Mutations in a minibinder against a putative quinol monooxygenase

The target is a putative quinol monooxygenase from Mycobacterium sp.

Target sequence: MAANNEVVLIAEATALPGKHDDLRHAFDILVRQTRAEEGVNAFILHEARDKPGHFMLYEVYRDQSAVEAHFATAHFGAIVKALAEFAEGGVPRLTYYTETGS

Starting binder sequence: MSEAEKKILRLVRIANIAAGIAREEVAENPGDYPLVRSSLAFAIRFPKDILERVEKVREKEELSEEVEEKIEEAEEILEELKEMYEKVIEAEQ

All structures and mutational effects described here come from computation, not from experiment.

Trial 1. In silico, the A18->V variant's affinity declines sharply relative to the template, meaning the best design so far, here the starting binder. In binder helix 1, A18 just grazes V91 in a target loop. The variant cannot be placed reliably on the target, so its contacts are unknown. A branched side chain may crowd the loop, and valine also suits a helix less well than alanine does.

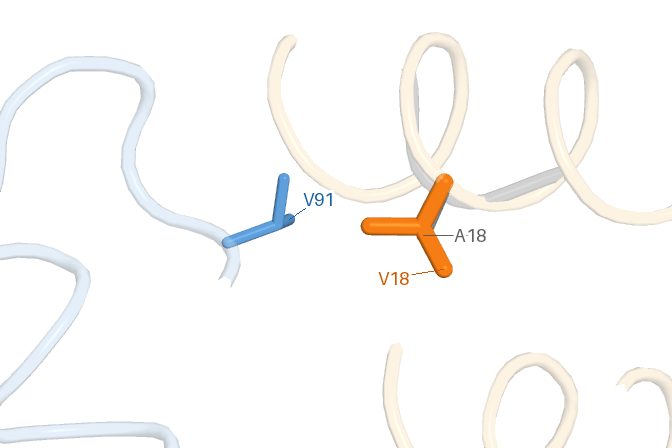
A18->V near target V91, with the variant overlaid on the template's pose, the old side chain in gray, the new one in orange and the target residue in blue. In every panel, a dashed line is a polar contact in that particular model; the text goes by what most predictions agree on, which may be fewer bonds.

Trial 2. A18->I + R37->G is predicted to be highly unfavorable for binding. In the template, A18 lies close to target V91, while R37, in binder helix 2, rests against target Q64 and forms a salt bridge with target E68. No dependable complex emerges for the variant. Isoleucine adds bulk near the loop, and glycine removes the charge and can loosen a helix, so either mutation could be responsible.

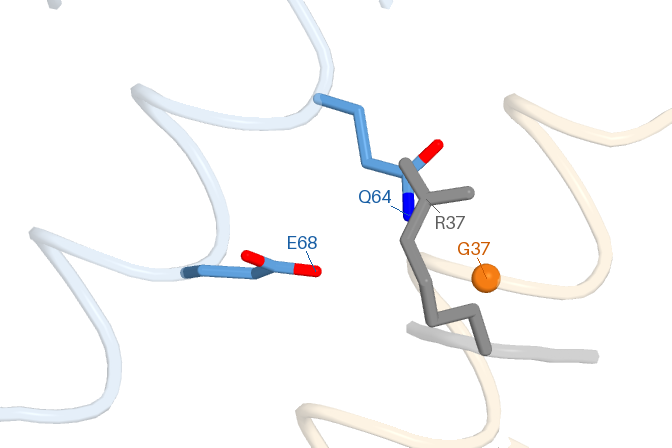
R37->G with target Q64 and E68.

Trial 3. With L35->K, the binder is predicted to hold the target far less firmly. L35, in binder helix 2, lies against Y96 on a target strand, and the variant's binding mode is uncertain. A flexible, charged lysine is probably a poor substitute for leucine's compact hydrocarbon surface beside this aromatic ring.

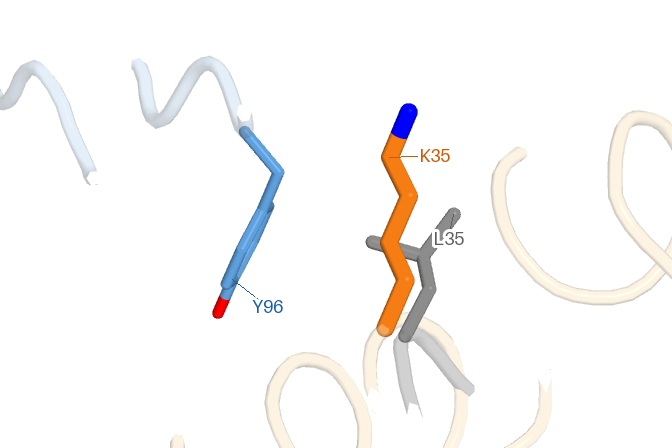
L35->K with target Y96.

Trial 4. The computed affinity of the L35->S variant falls far below the template's. Again no reliable complex is obtained. Serine is short and polar, and is unlikely to cover target Y96 as leucine does. That both a long and a short polar residue fare badly suggests that the loss of nonpolar packing is the common cause.

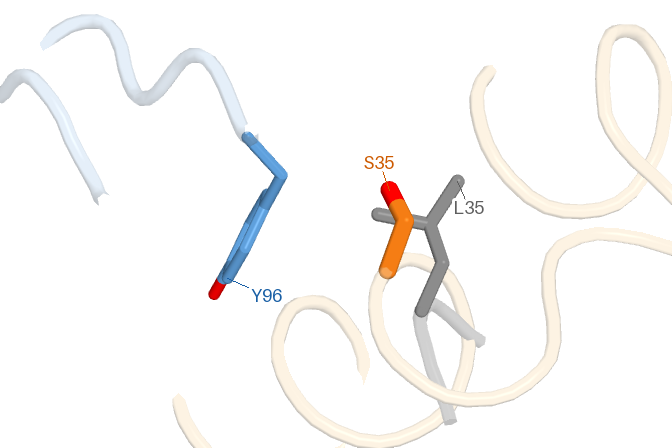
L35->S with target Y96.

Trial 5. A41->H is modelled as strongly unfavorable for binding. A41, in binder helix 2, sits against E68 on a target helix, whereas the histidine variant has no well-defined position on the target. Alanine lets two helices approach closely, and there may be no room between them for an imidazole ring.

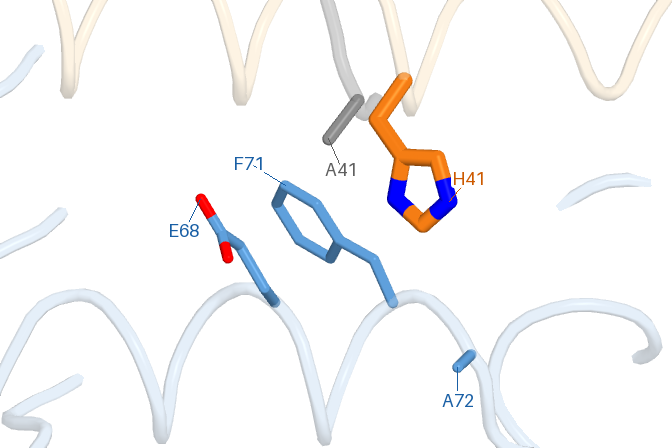
A41->H with target E68, F71 and A72.

Trial 6. With D49->A, the binder is expected to hold the target much more firmly. D49, in binder helix 2, only brushes target G77 and V80, while A49 settles against target K81. Elsewhere, binder L11 and I17 gain packing with target A84 and V91, respectively, and binder R37 gains a hydrogen bond to target S65. Binder P34 loses its backbone hydrogen bond to target Q64, and binder R37 and S38 lose their respective packing with target Q64 and Y96. A carboxylate is costly to strip of water beside a nonpolar patch, so alanine plausibly allows a better fit while also stabilizing the helix. This variant becomes the template.

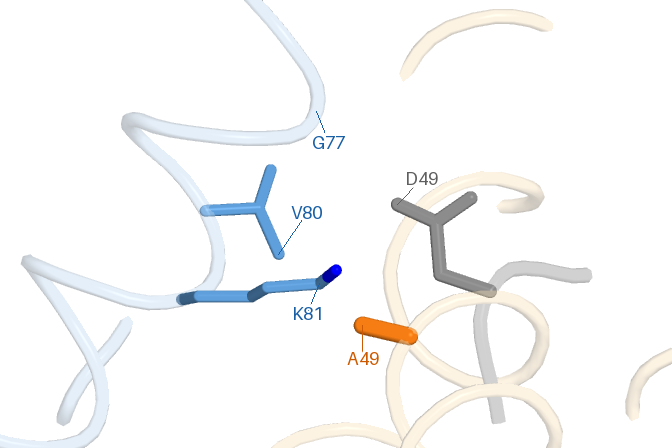
D49->A with target G77, V80 and K81.

Trial 7. In silico, the E52->W + Y85->K variant's affinity drops steeply relative to the new template. In binder helix 2, W52 replaces a salt bridge to target K81 with packing alone. In binder helix 3, K85 forms a salt bridge with target E68 in place of tyrosine's hydrogen bond and packing. Binder L11 and A49 also come away from target A84 and K81. The new charge pair apparently does not repay these losses, although the two mutations' effects cannot be separated.

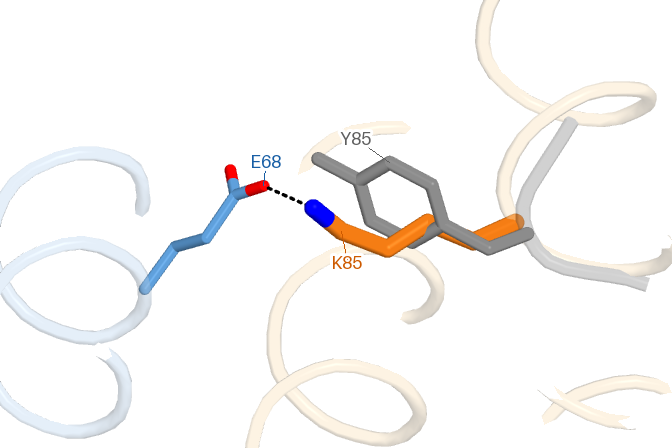
Y85->K with target E68.

Trial 8. I14->M + A41->Y is predicted to be very unfavorable for binding. I14, in binder helix 1, nestles against target A84 and G90, while binder A41 now makes only light contact with target E68 and F71. The variant yields no trustworthy complex. Tyrosine may pose the steric problem suspected for histidine, and flexible methionine may fit the small target residues less snugly than isoleucine.

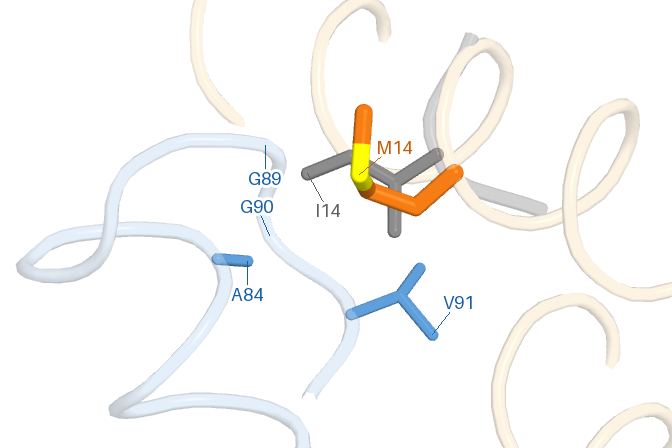
I14->M with target A84, G89, G90 and V91, the variant overlaid on the template's pose.

Trial 9. With A41->W, the modelled binder holds the target far less firmly. Its placement is too uncertain to show what replaces alanine's light contact with target E68 and F71. As a single mutation, this strengthens the inference that space at binder position 41 is tight. Sparse contacts around a small residue need not signal a cavity to fill.

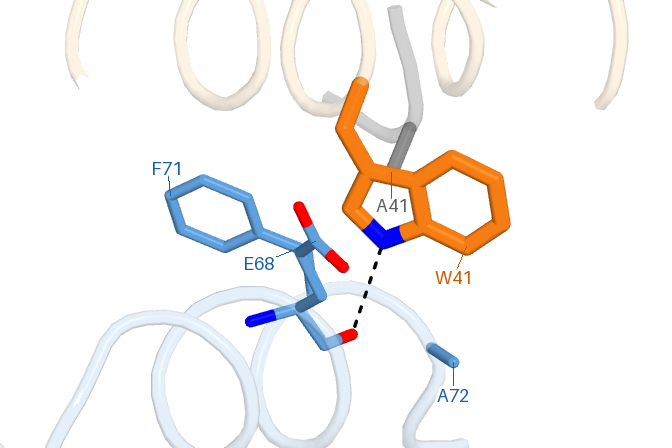
A41->W with target E68, F71 and A72.

Trial 10. The computed affinity of the I14->Y + F46->M variant is far lower than the template's. Binder I14 ordinarily covers target A84 and G90, and F46, in binder helix 2, spans target V80 and V91. No credible bound arrangement is found for the variant. Both positions lie where a target helix meets a loop, and either a bulky phenol at 14 or the loss of a rigid ring at 46 could spoil the fit.

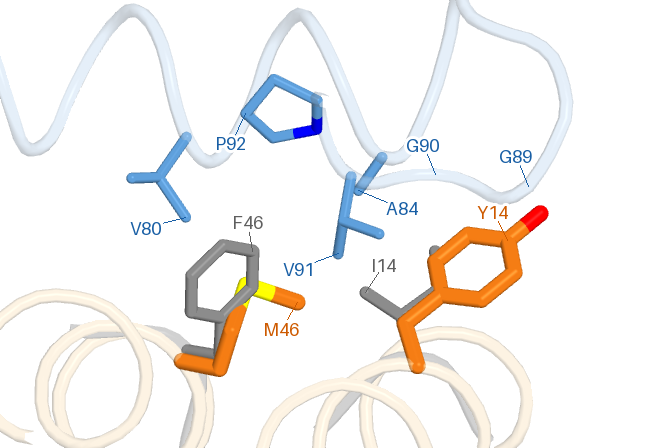
I14->Y + F46->M with target V80, A84, G89, G90, V91 and P92.

Trial 11. A41->S is predicted to be unfavorable for binding. Like alanine, binder S41 only skims target E68 and F71, so the contacts do not explain the decline. A hydroxyl may be costly to shield from water here, or serine's lower helix propensity may matter.

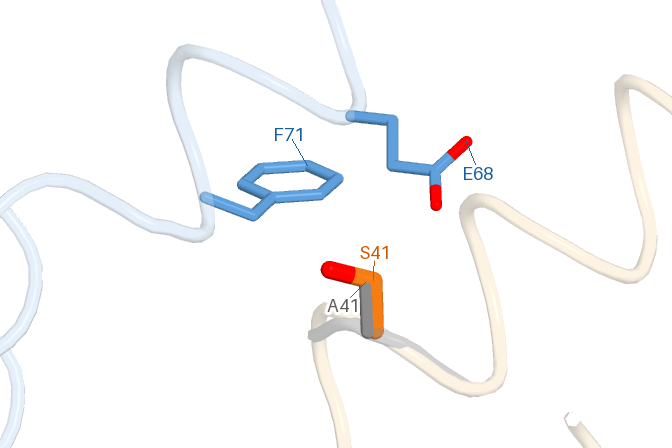
A41->S with target E68 and F71.

Trial 12. With I17->N + R45->N, the binder is predicted to hold the target more firmly. In binder helix 1, I17 lies against target V91, whereas N17 makes no consistent contact. In binder helix 2, R45 hydrogen-bonds to the backbone of target F71, A72 and T73 and leans on target F76. N45 keeps the F71 bond and the F76 contact and adds packing with target V80, while binder S38 gains contact with target F71. The shorter, neutral amide may let helix 2 seat better, but neither mutation can be credited alone. Both join D49->A in the template.

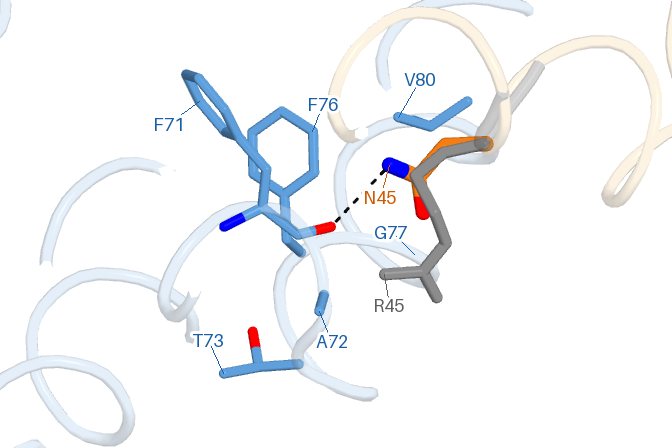
R45->N with target F71, A72, T73, F76, G77 and V80.

Trial 13. In silico, the S38->M + F42->Y variant's affinity declines relative to this template. In binder helix 2, S38 hydrogen-bonds to the side chain and backbone of target Q64 and touches target E68 and F71. M38 instead packs against target V7, Q64, V67 and Y96. Binder Y42 retains phenylalanine's contacts with target F71, F76, V91 and L94, but exchanges packing with target P92 for a hydrogen bond to its backbone. Binder R37 loses its bond to target S65. The lost hydrogen bonds may outweigh the added packing, or the hydrophobic pocket may disfavor a hydroxyl.

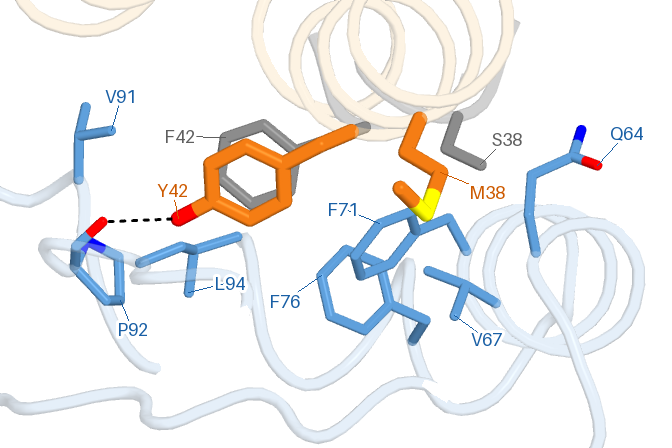
S38->M + F42->Y with target Q64, V67, F71, F76, V91, P92 and L94.

Trial 14. A41->S, now made in the updated template, is again computed to be unfavorable for binding. Binder S41 presses on target E68, which alanine only grazes. Some packing is gained elsewhere, but binder P34 leaves target Q64, binder R37 loses its hydrogen bond to target S65, and binder S38 loses its bond to the target Q64 backbone. Even a small polar addition seems to suit this position less well than a methyl group.

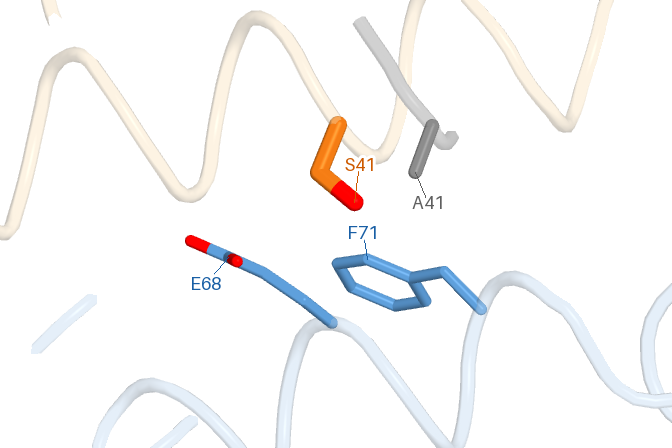
A41->S with target E68 and F71.

Trial 15. With L11->Y + L35->R, the binder is expected to hold the target much less firmly. In binder helix 1, Y11 preserves leucine's contact with target A84 and adds a hydrogen bond to target E85. Binder R35 gives up leucine's packing with target Y96 and finds no stable partner. The hydrogen bonds from binder R37 to target S65 and from binder S38 to the target Q64 backbone also disappear. The result agrees with a need for nonpolar packing at position 35, but does not isolate it.

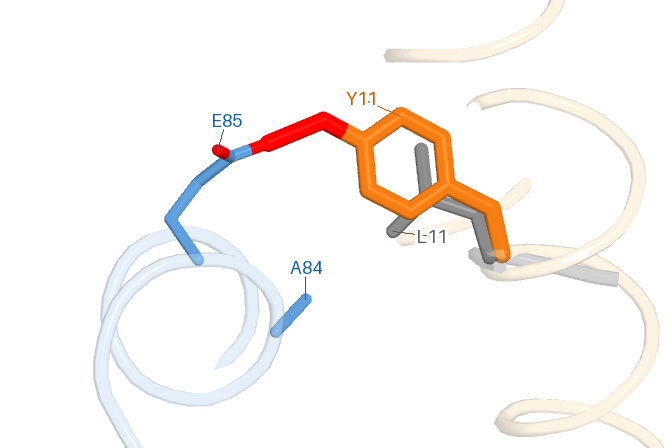
L11->Y with target A84 and E85.

Trial 16. The modelled affinity of the P34->Q + E83->R variant falls below the template's. P34, in binder helix 2, rests on target Q64, while Q34 makes only glancing contact with target V7 and Q64. Position 83, in binder helix 3, has no lasting target contact as either residue. Despite new packing elsewhere, binder R37 and S38 again lose their bonds to target S65 and the Q64 backbone. Proline's rigidity may help position this stretch, though an indirect effect of the charge reversal cannot be excluded.

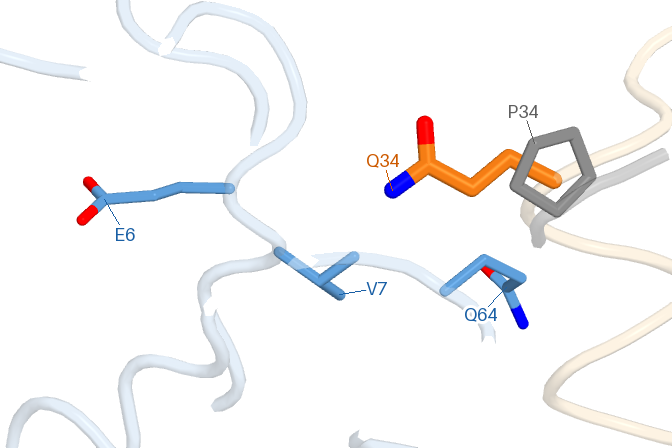
P34->Q with target E6, V7 and Q64, the template binder overlaid on the variant's pose.

Trial 17. L11->Y alone is predicted to be strongly unfavorable for binding. Binder Y11 again keeps the contact with target A84 and hydrogen-bonds to target E85. Across the interface, binder P34 trades packing with target Q64 for a backbone hydrogen bond, and binder R37 and S38 lose their bonds to target S65 and the Q64 backbone. The larger ring may shift the whole binder. Tyrosine is thus sufficient for a large predicted loss, and the outcome of trial 15 cannot be assigned solely to L35->R.

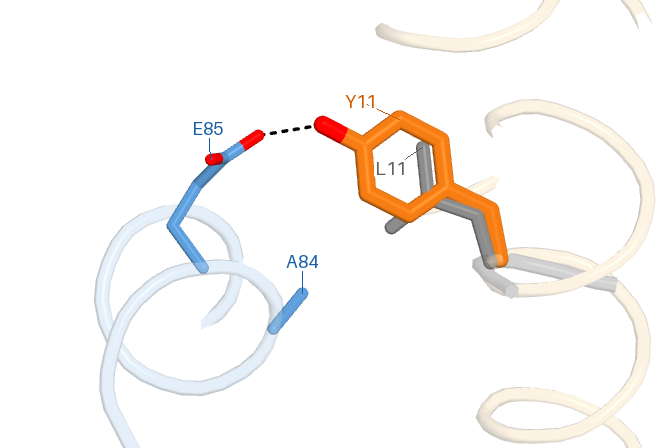
L11->Y with target A84 and E85.

The best design overall is the variant from trial 12, which carries I17->N + R45->N + D49->A and is predicted to bind far better than the starting binder.

Final binder sequence: MSEAEKKILRLVRIANNAAGIAREEVAENPGDYPLVRSSLAFAINFPKAILERVEKVREKEELSEEVEEKIEEAEEILEELKEMYEKVIEAEQ

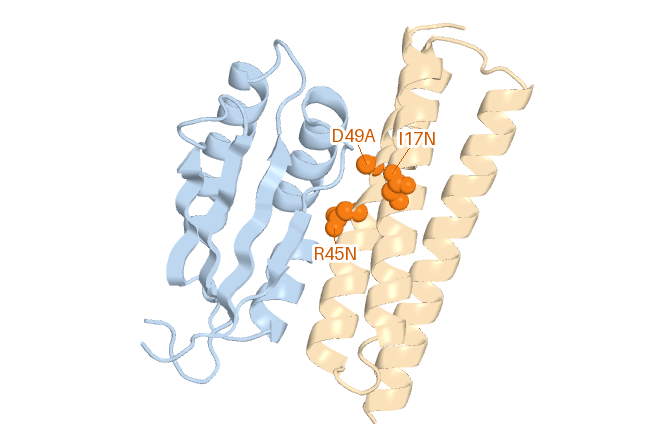
The final complex, with the target in pale blue, the binder in pale orange and the side chains changed by I17->N + R45->N + D49->A as orange spheres.

Against this target, the predictions favor a hydrophobic center on binder helix 2. F42 sits among target F71, F76, V91, P92 and L94, F46 covers target V80 and V91, and L35 meets target Y96. Binder helix 1 adds the aliphatic L11 and I14 at target A84. Alanine is preferred at binder positions 18, 41 and 49, and asparagines at 17 and 45 are favored as a pair.

Polar contacts surround this center in the favored model. Binder K7 and R53 form salt bridges with target E85, binder E52 with target K81, and binder R37 with target E68, which also hydrogen-bonds to binder Y85. Binder R10 and N45 bond to the target backbone, while binder R37 and S38, near P34, bond to target S65 and Q64, respectively.

The predictions disfavor larger side chains at binder positions 18 and 41, even serine at 41, polar or charged residues at 35, aspartate at 49 and tyrosine at 11. They also caution against gaining a local contact at the expense of the hydrogen bonds to target Q64 and S65, a loss that recurs among variants with weaker computed binding.